Nanobody mutations against a Gemmobacter anti-sigma factor antagonist

Target, the anti-sigma factor antagonist from Gemmobacter: MHFATHILNGITFVTPDAARLDASTAPALREMLVGCLDAGAQSVVLDLTGVTFLDSSALGALIAAAKRAGRNGPFAVCGVQPAVARLFALTHMDRVFTVHPSKAEALARSTA

Starting nanobody, numbered sequentially rather than by an antibody scheme: EVQLVESGGGLVQAGGSLRLSCVASGITSSLNFMAWYRQPPGNERDWVATIVEDFTNYADSVKGRFTVSRDNAKNTLYLQMNSLEPEDTATYYCWDFGREIWGQGTLVTVSS

All structures and binding effects described here are computed, not measured.

1. The first candidate carries F55P in the binder's CDR2, and predicted affinity decreases sharply. F55 rests against target I63 and V96, whereas the proline version cannot be placed reliably. Proline both removes the aromatic ring and restricts the backbone, and either could be responsible. The starting design remains the incumbent.

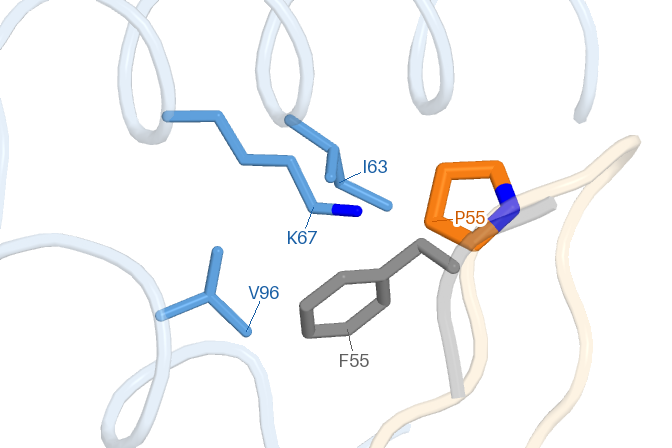
F55P is shown with the old side chain in gray, the new one in orange, and target I63, K67 and V96 in blue. Only one of the repeated predictions is pictured each time, with dashes for its possible hydrogen bonds; a bond that most other predictions lack is treated as absent in the text.

2. F55L, at the same position, is expected to hurt and is dropped. No dependable model of the complex emerges. Leucine is still hydrophobic, so the patch at target I63 and V96 may need the size or flat shape of a ring.

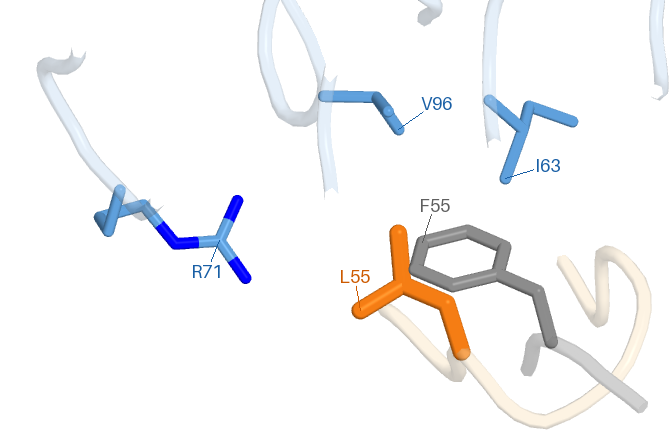
F55L beside target I63, R71 and V96.

3. With F33L in CDR1, computed binding goes up. F33 lies against target S56 and S57, while leucine only grazes target S56, L59, L87 and T91. Binder T50, V52 and F97 gain packing against target T91, L59 and L90, respectively. Binder E53 loses its salt bridge to target R30, and binder W95 and F97 lose packing on target L90 and S56, respectively. The smaller residue may let the interface settle differently. This candidate becomes the incumbent.

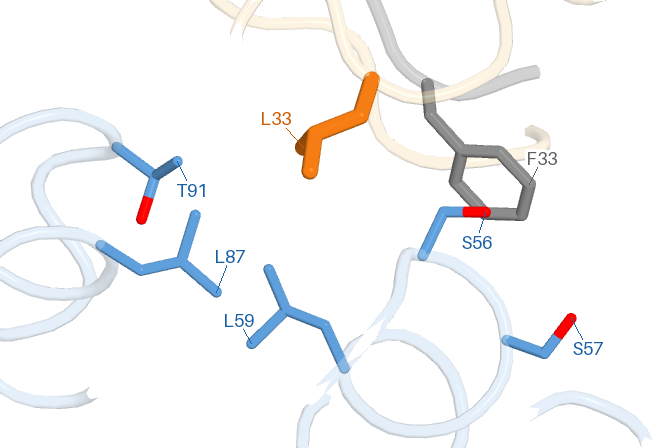
F33L among target S56, S57, L59, L87 and T91.

4. The CDR2 mutation E53T decreases predicted affinity and is discarded. In the incumbent, E53 hydrogen-bonds to target S56 and packs against it, but threonine hardly reaches that serine. The shorter reach probably costs more than binder F97 gains from a new contact with target L87.

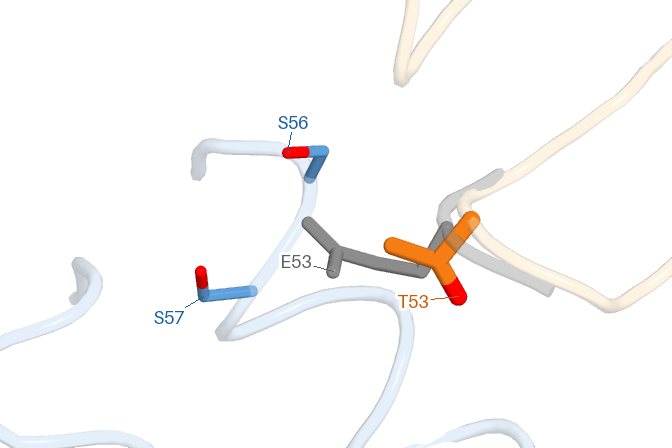
E53T near target S56 and S57.

5. E53R leaves computed binding about level, so E53 stays. Arginine preserves the packing against target S56 and moves the hydrogen bond to target S57. Length and polarity seem to matter more here than the sign of the charge.

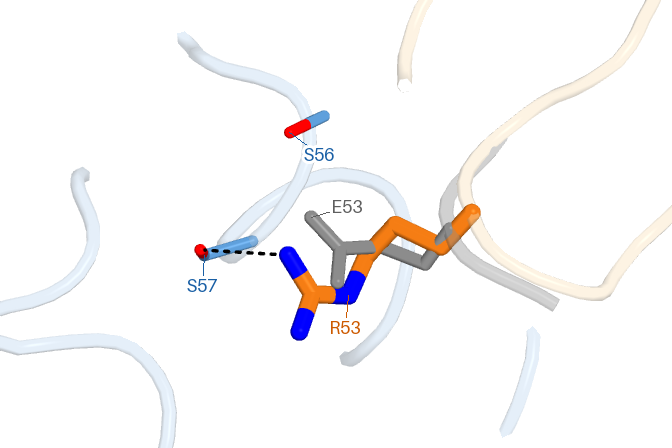
E53R near target S56 and S57.

6. V52Y in CDR2 is expected to hurt badly. Valine sits against target L59 and I63, and with tyrosine the binding geometry becomes uncertain. The large ring may not fit this hydrophobic spot. The incumbent stands.

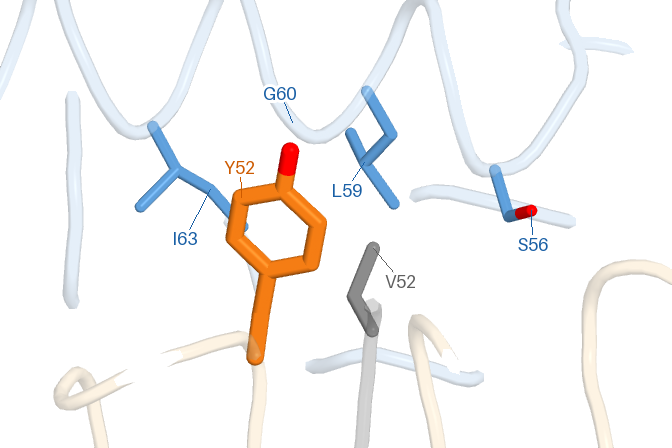
V52Y with target S56, L59, G60 and I63.

7. For A59P in CDR2, predicted affinity is essentially unchanged. Alanine and proline both just brush target R95, suggesting that this side chain contributes little. The mutation is not kept.

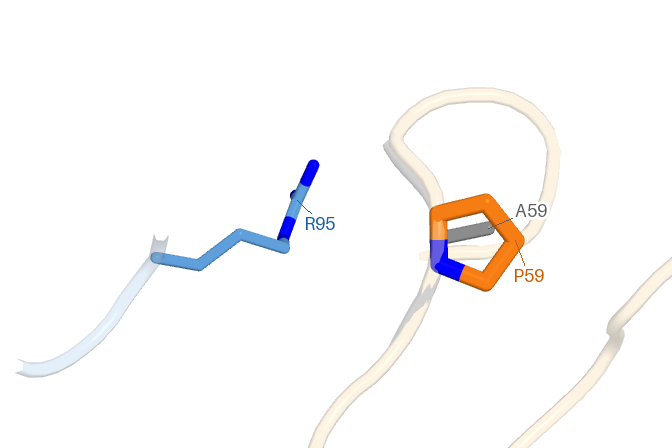
A59P next to target R95.

8. L33E sends computed binding steeply down. Leucine lightly contacts target S56, L59, L87 and T91, while the glutamate candidate has no trustworthy placement. Burying a charge near the target's leucines is a plausible penalty. L33 stays.

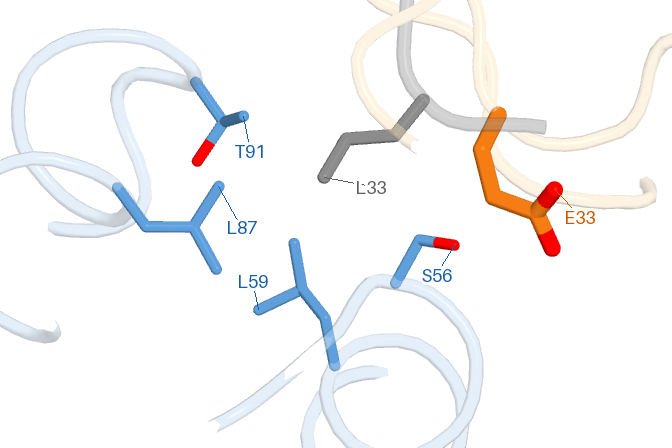
L33E among target S56, L59, L87 and T91.

9. This candidate carries F97A in CDR3, and predicted affinity increases. The ring's packing against target L90 and T91 gives way to a faint contact with target L87. Meanwhile, binder L33 packs against target L87, binder W95 regains target L90, and binder T50 hydrogen-bonds to the backbone of target T91. Removing bulk apparently lets these neighbors move closer. The incumbent now holds F33L and F97A.

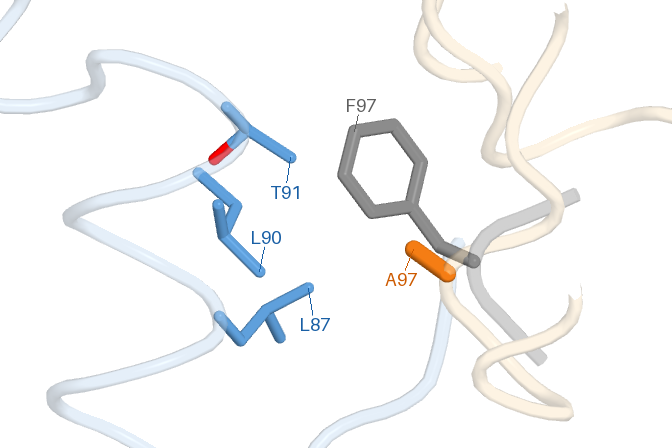
F97A with target L87, L90 and T91.

10. E53R, now alongside F97A, is expected neither to help nor to hurt. Arginine again lies against target S56 and trades the hydrogen bond to that serine for one to target S57, apparently an even exchange. E53 is retained.

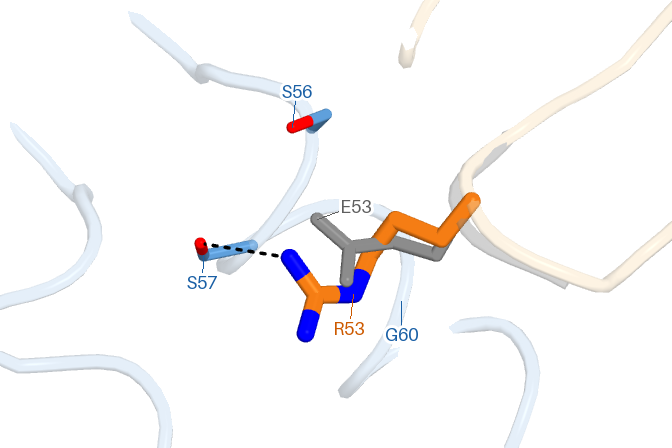
E53R beside target S56, S57 and G60.

11. With V52A, predicted affinity decreases greatly, and the candidate is set aside. Its position on the target is unresolved. Alanine is probably too small to replace valine against target L59 and I63, which, together with V52Y, suggests a narrow size tolerance.

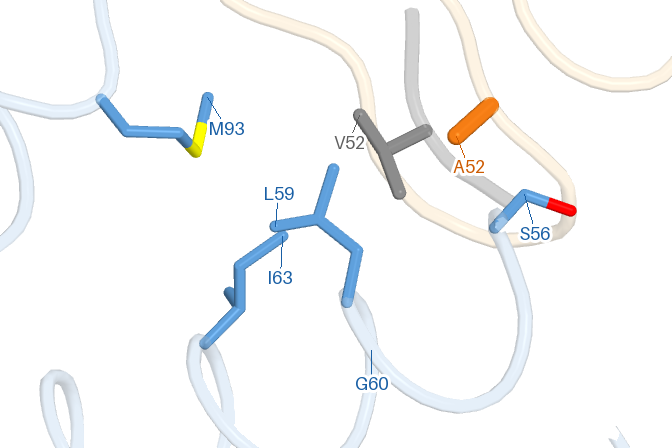
V52A with target S56, L59, G60, I63 and M93.

12. Computed binding holds steady after N32D in CDR1. Both side chains only skim target S56. Binder E53 loses its hydrogen bond to that serine, hinting that this bond alone is not decisive. The incumbent keeps N32.

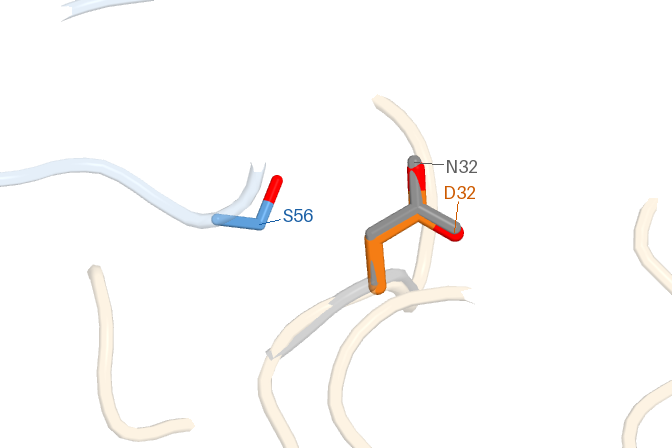
N32D next to target S56.

13. V52T makes computed binding go down sharply and is rejected. No reliable complex is predicted. Threonine is close to valine in shape but replaces a methyl with a hydroxyl, so the contact with target L59 and I63 appears to need nonpolar character as well as a suitable size.

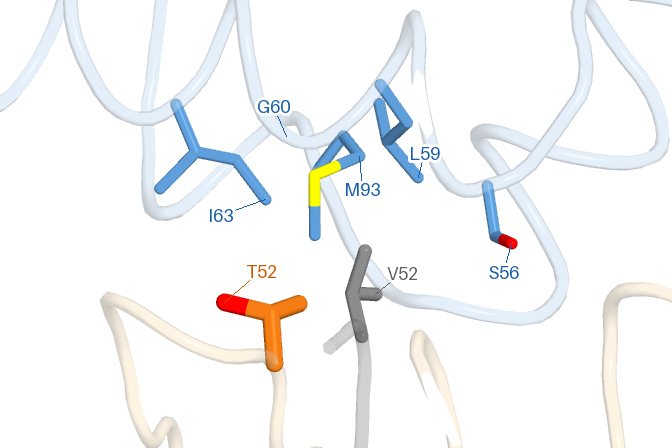
V52T with target S56, L59, G60, I63 and M93.

14. N57L in CDR2 is expected to help. Asparagine makes only glancing contact with target H92, R95 and V96, whereas leucine packs against them. A nonpolar side chain likely suits the histidine ring, the arginine's carbon stem and the valine better than an amide does. N57L joins F33L and F97A in the incumbent.

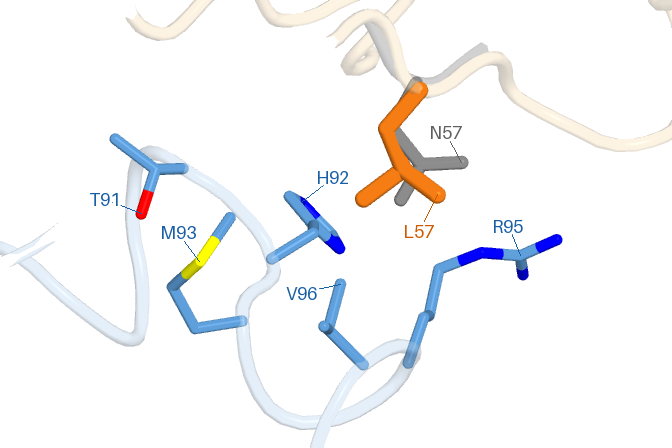
N57L among target T91, H92, M93, R95 and V96.

15. S29D in CDR1 leaves predicted affinity about where it is. Neither residue keeps a consistent contact with the target, so the added charge presumably has no partner. The mutation is not carried forward.

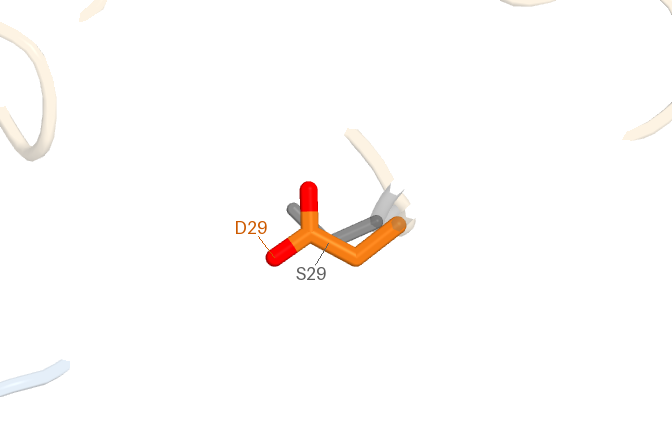
S29D, with no target residue near enough to draw.

16. With E100D in CDR3, computed binding is much the same. Aspartate is shorter but still forms the salt bridge with target R86, so either acid seems to serve. The incumbent keeps E100.

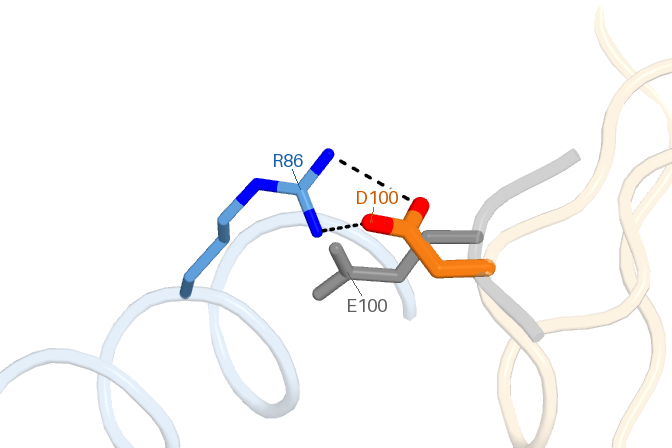
E100D beside target R86.

17. F55R decreases predicted affinity by a wide margin. In the incumbent, the ring lies against target I63, K67 and V96. Arginine instead contacts target G60, I63 and A64, hydrogen-bonds to the backbone of that glycine, and approaches the positive charge of target R30. Binder L57 also loses its packing with target H92 and R95. Repulsion and lost packing probably outweigh the new bond, and F55 stays.

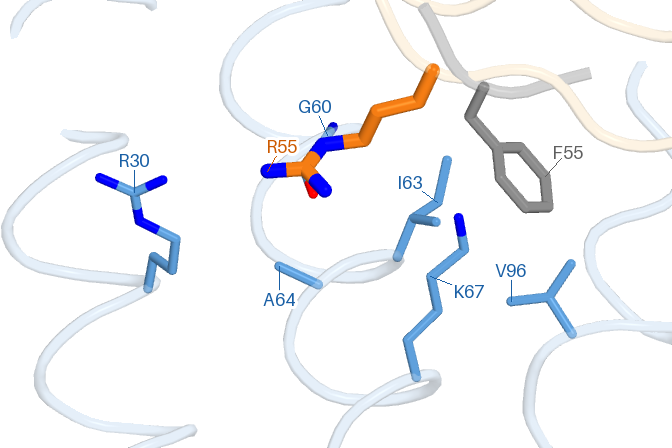
F55R among target R30, G60, I63, A64, K67 and V96.

18. F55P, applied to the current incumbent, is expected to hurt severely and is dropped. Once more the complex cannot be modelled with confidence. The accumulated mutations apparently do not make up for a proline replacing the ring that covers target I63, K67 and V96.

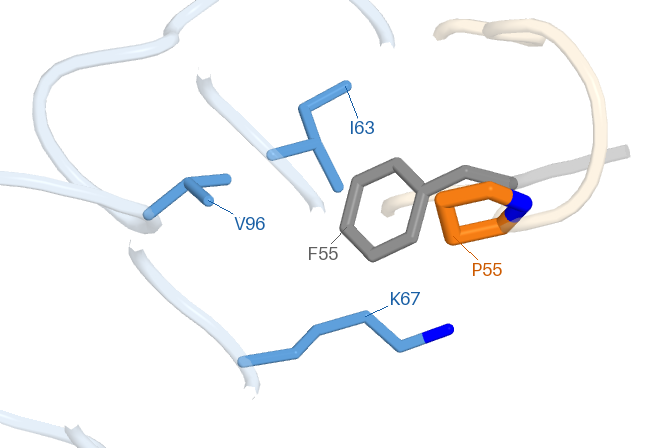
F55P laid onto the earlier design's pose, with target I63, K67 and V96.

The best design combines F33L, N57L and F97A, and its predicted affinity is far above that of the starting nanobody: EVQLVESGGGLVQAGGSLRLSCVASGITSSLNLMAWYRQPPGNERDWVATIVEDFTLYADSVKGRFTVSRDNAKNTLYLQMNSLEPEDTATYYCWDAGREIWGQGTLVTVSS

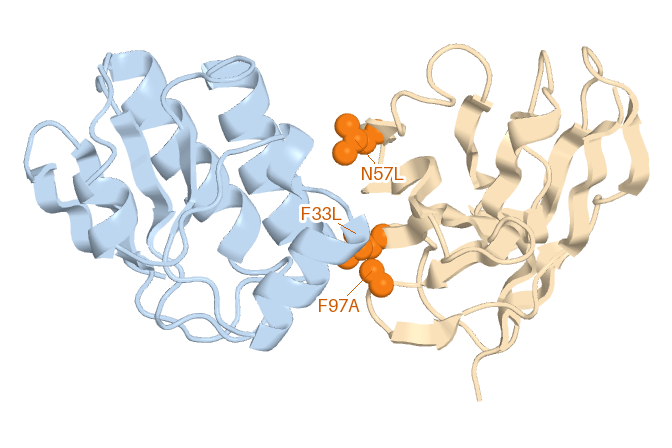
The whole final complex, with the target pale blue, the binder pale orange, and side chains that differ from the start as orange spheres.

The predictions favor a binder that meets this target's helices with closely fitted hydrophobic side chains. In CDR2, that means an aromatic F55 against target I63, K67 and V96, a compact nonpolar V52 against target L59 and I63, and L57 against target H92, R95 and V96. At binder positions 33 and 97, leucine and alanine respectively are preferred to phenylalanine, probably because they leave room for neighbors to pack.

Around this core, the confidently modelled interface has binder Y37 and T50 hydrogen-bonding to the backbone of target L90 and T91, respectively. Binder W47 lies against target H92 and R95, binder W95 meets target L90, and binder D60 forms a salt bridge with target R95. None of these positions is mutated here, so their importance is untested. Binder position 53 favors a long polar side chain of either charge that reaches target S56, and position 100 accepts either acid opposite target R86. The mutations tried at binder positions 29, 32 and 59 make little difference.

The predictions argue against replacing the binder's ring at 55, especially with proline or arginine, and against enlarging, shrinking or adding polarity to its V52. They also disfavor glutamate at 33 and a side chain as short as threonine at 53.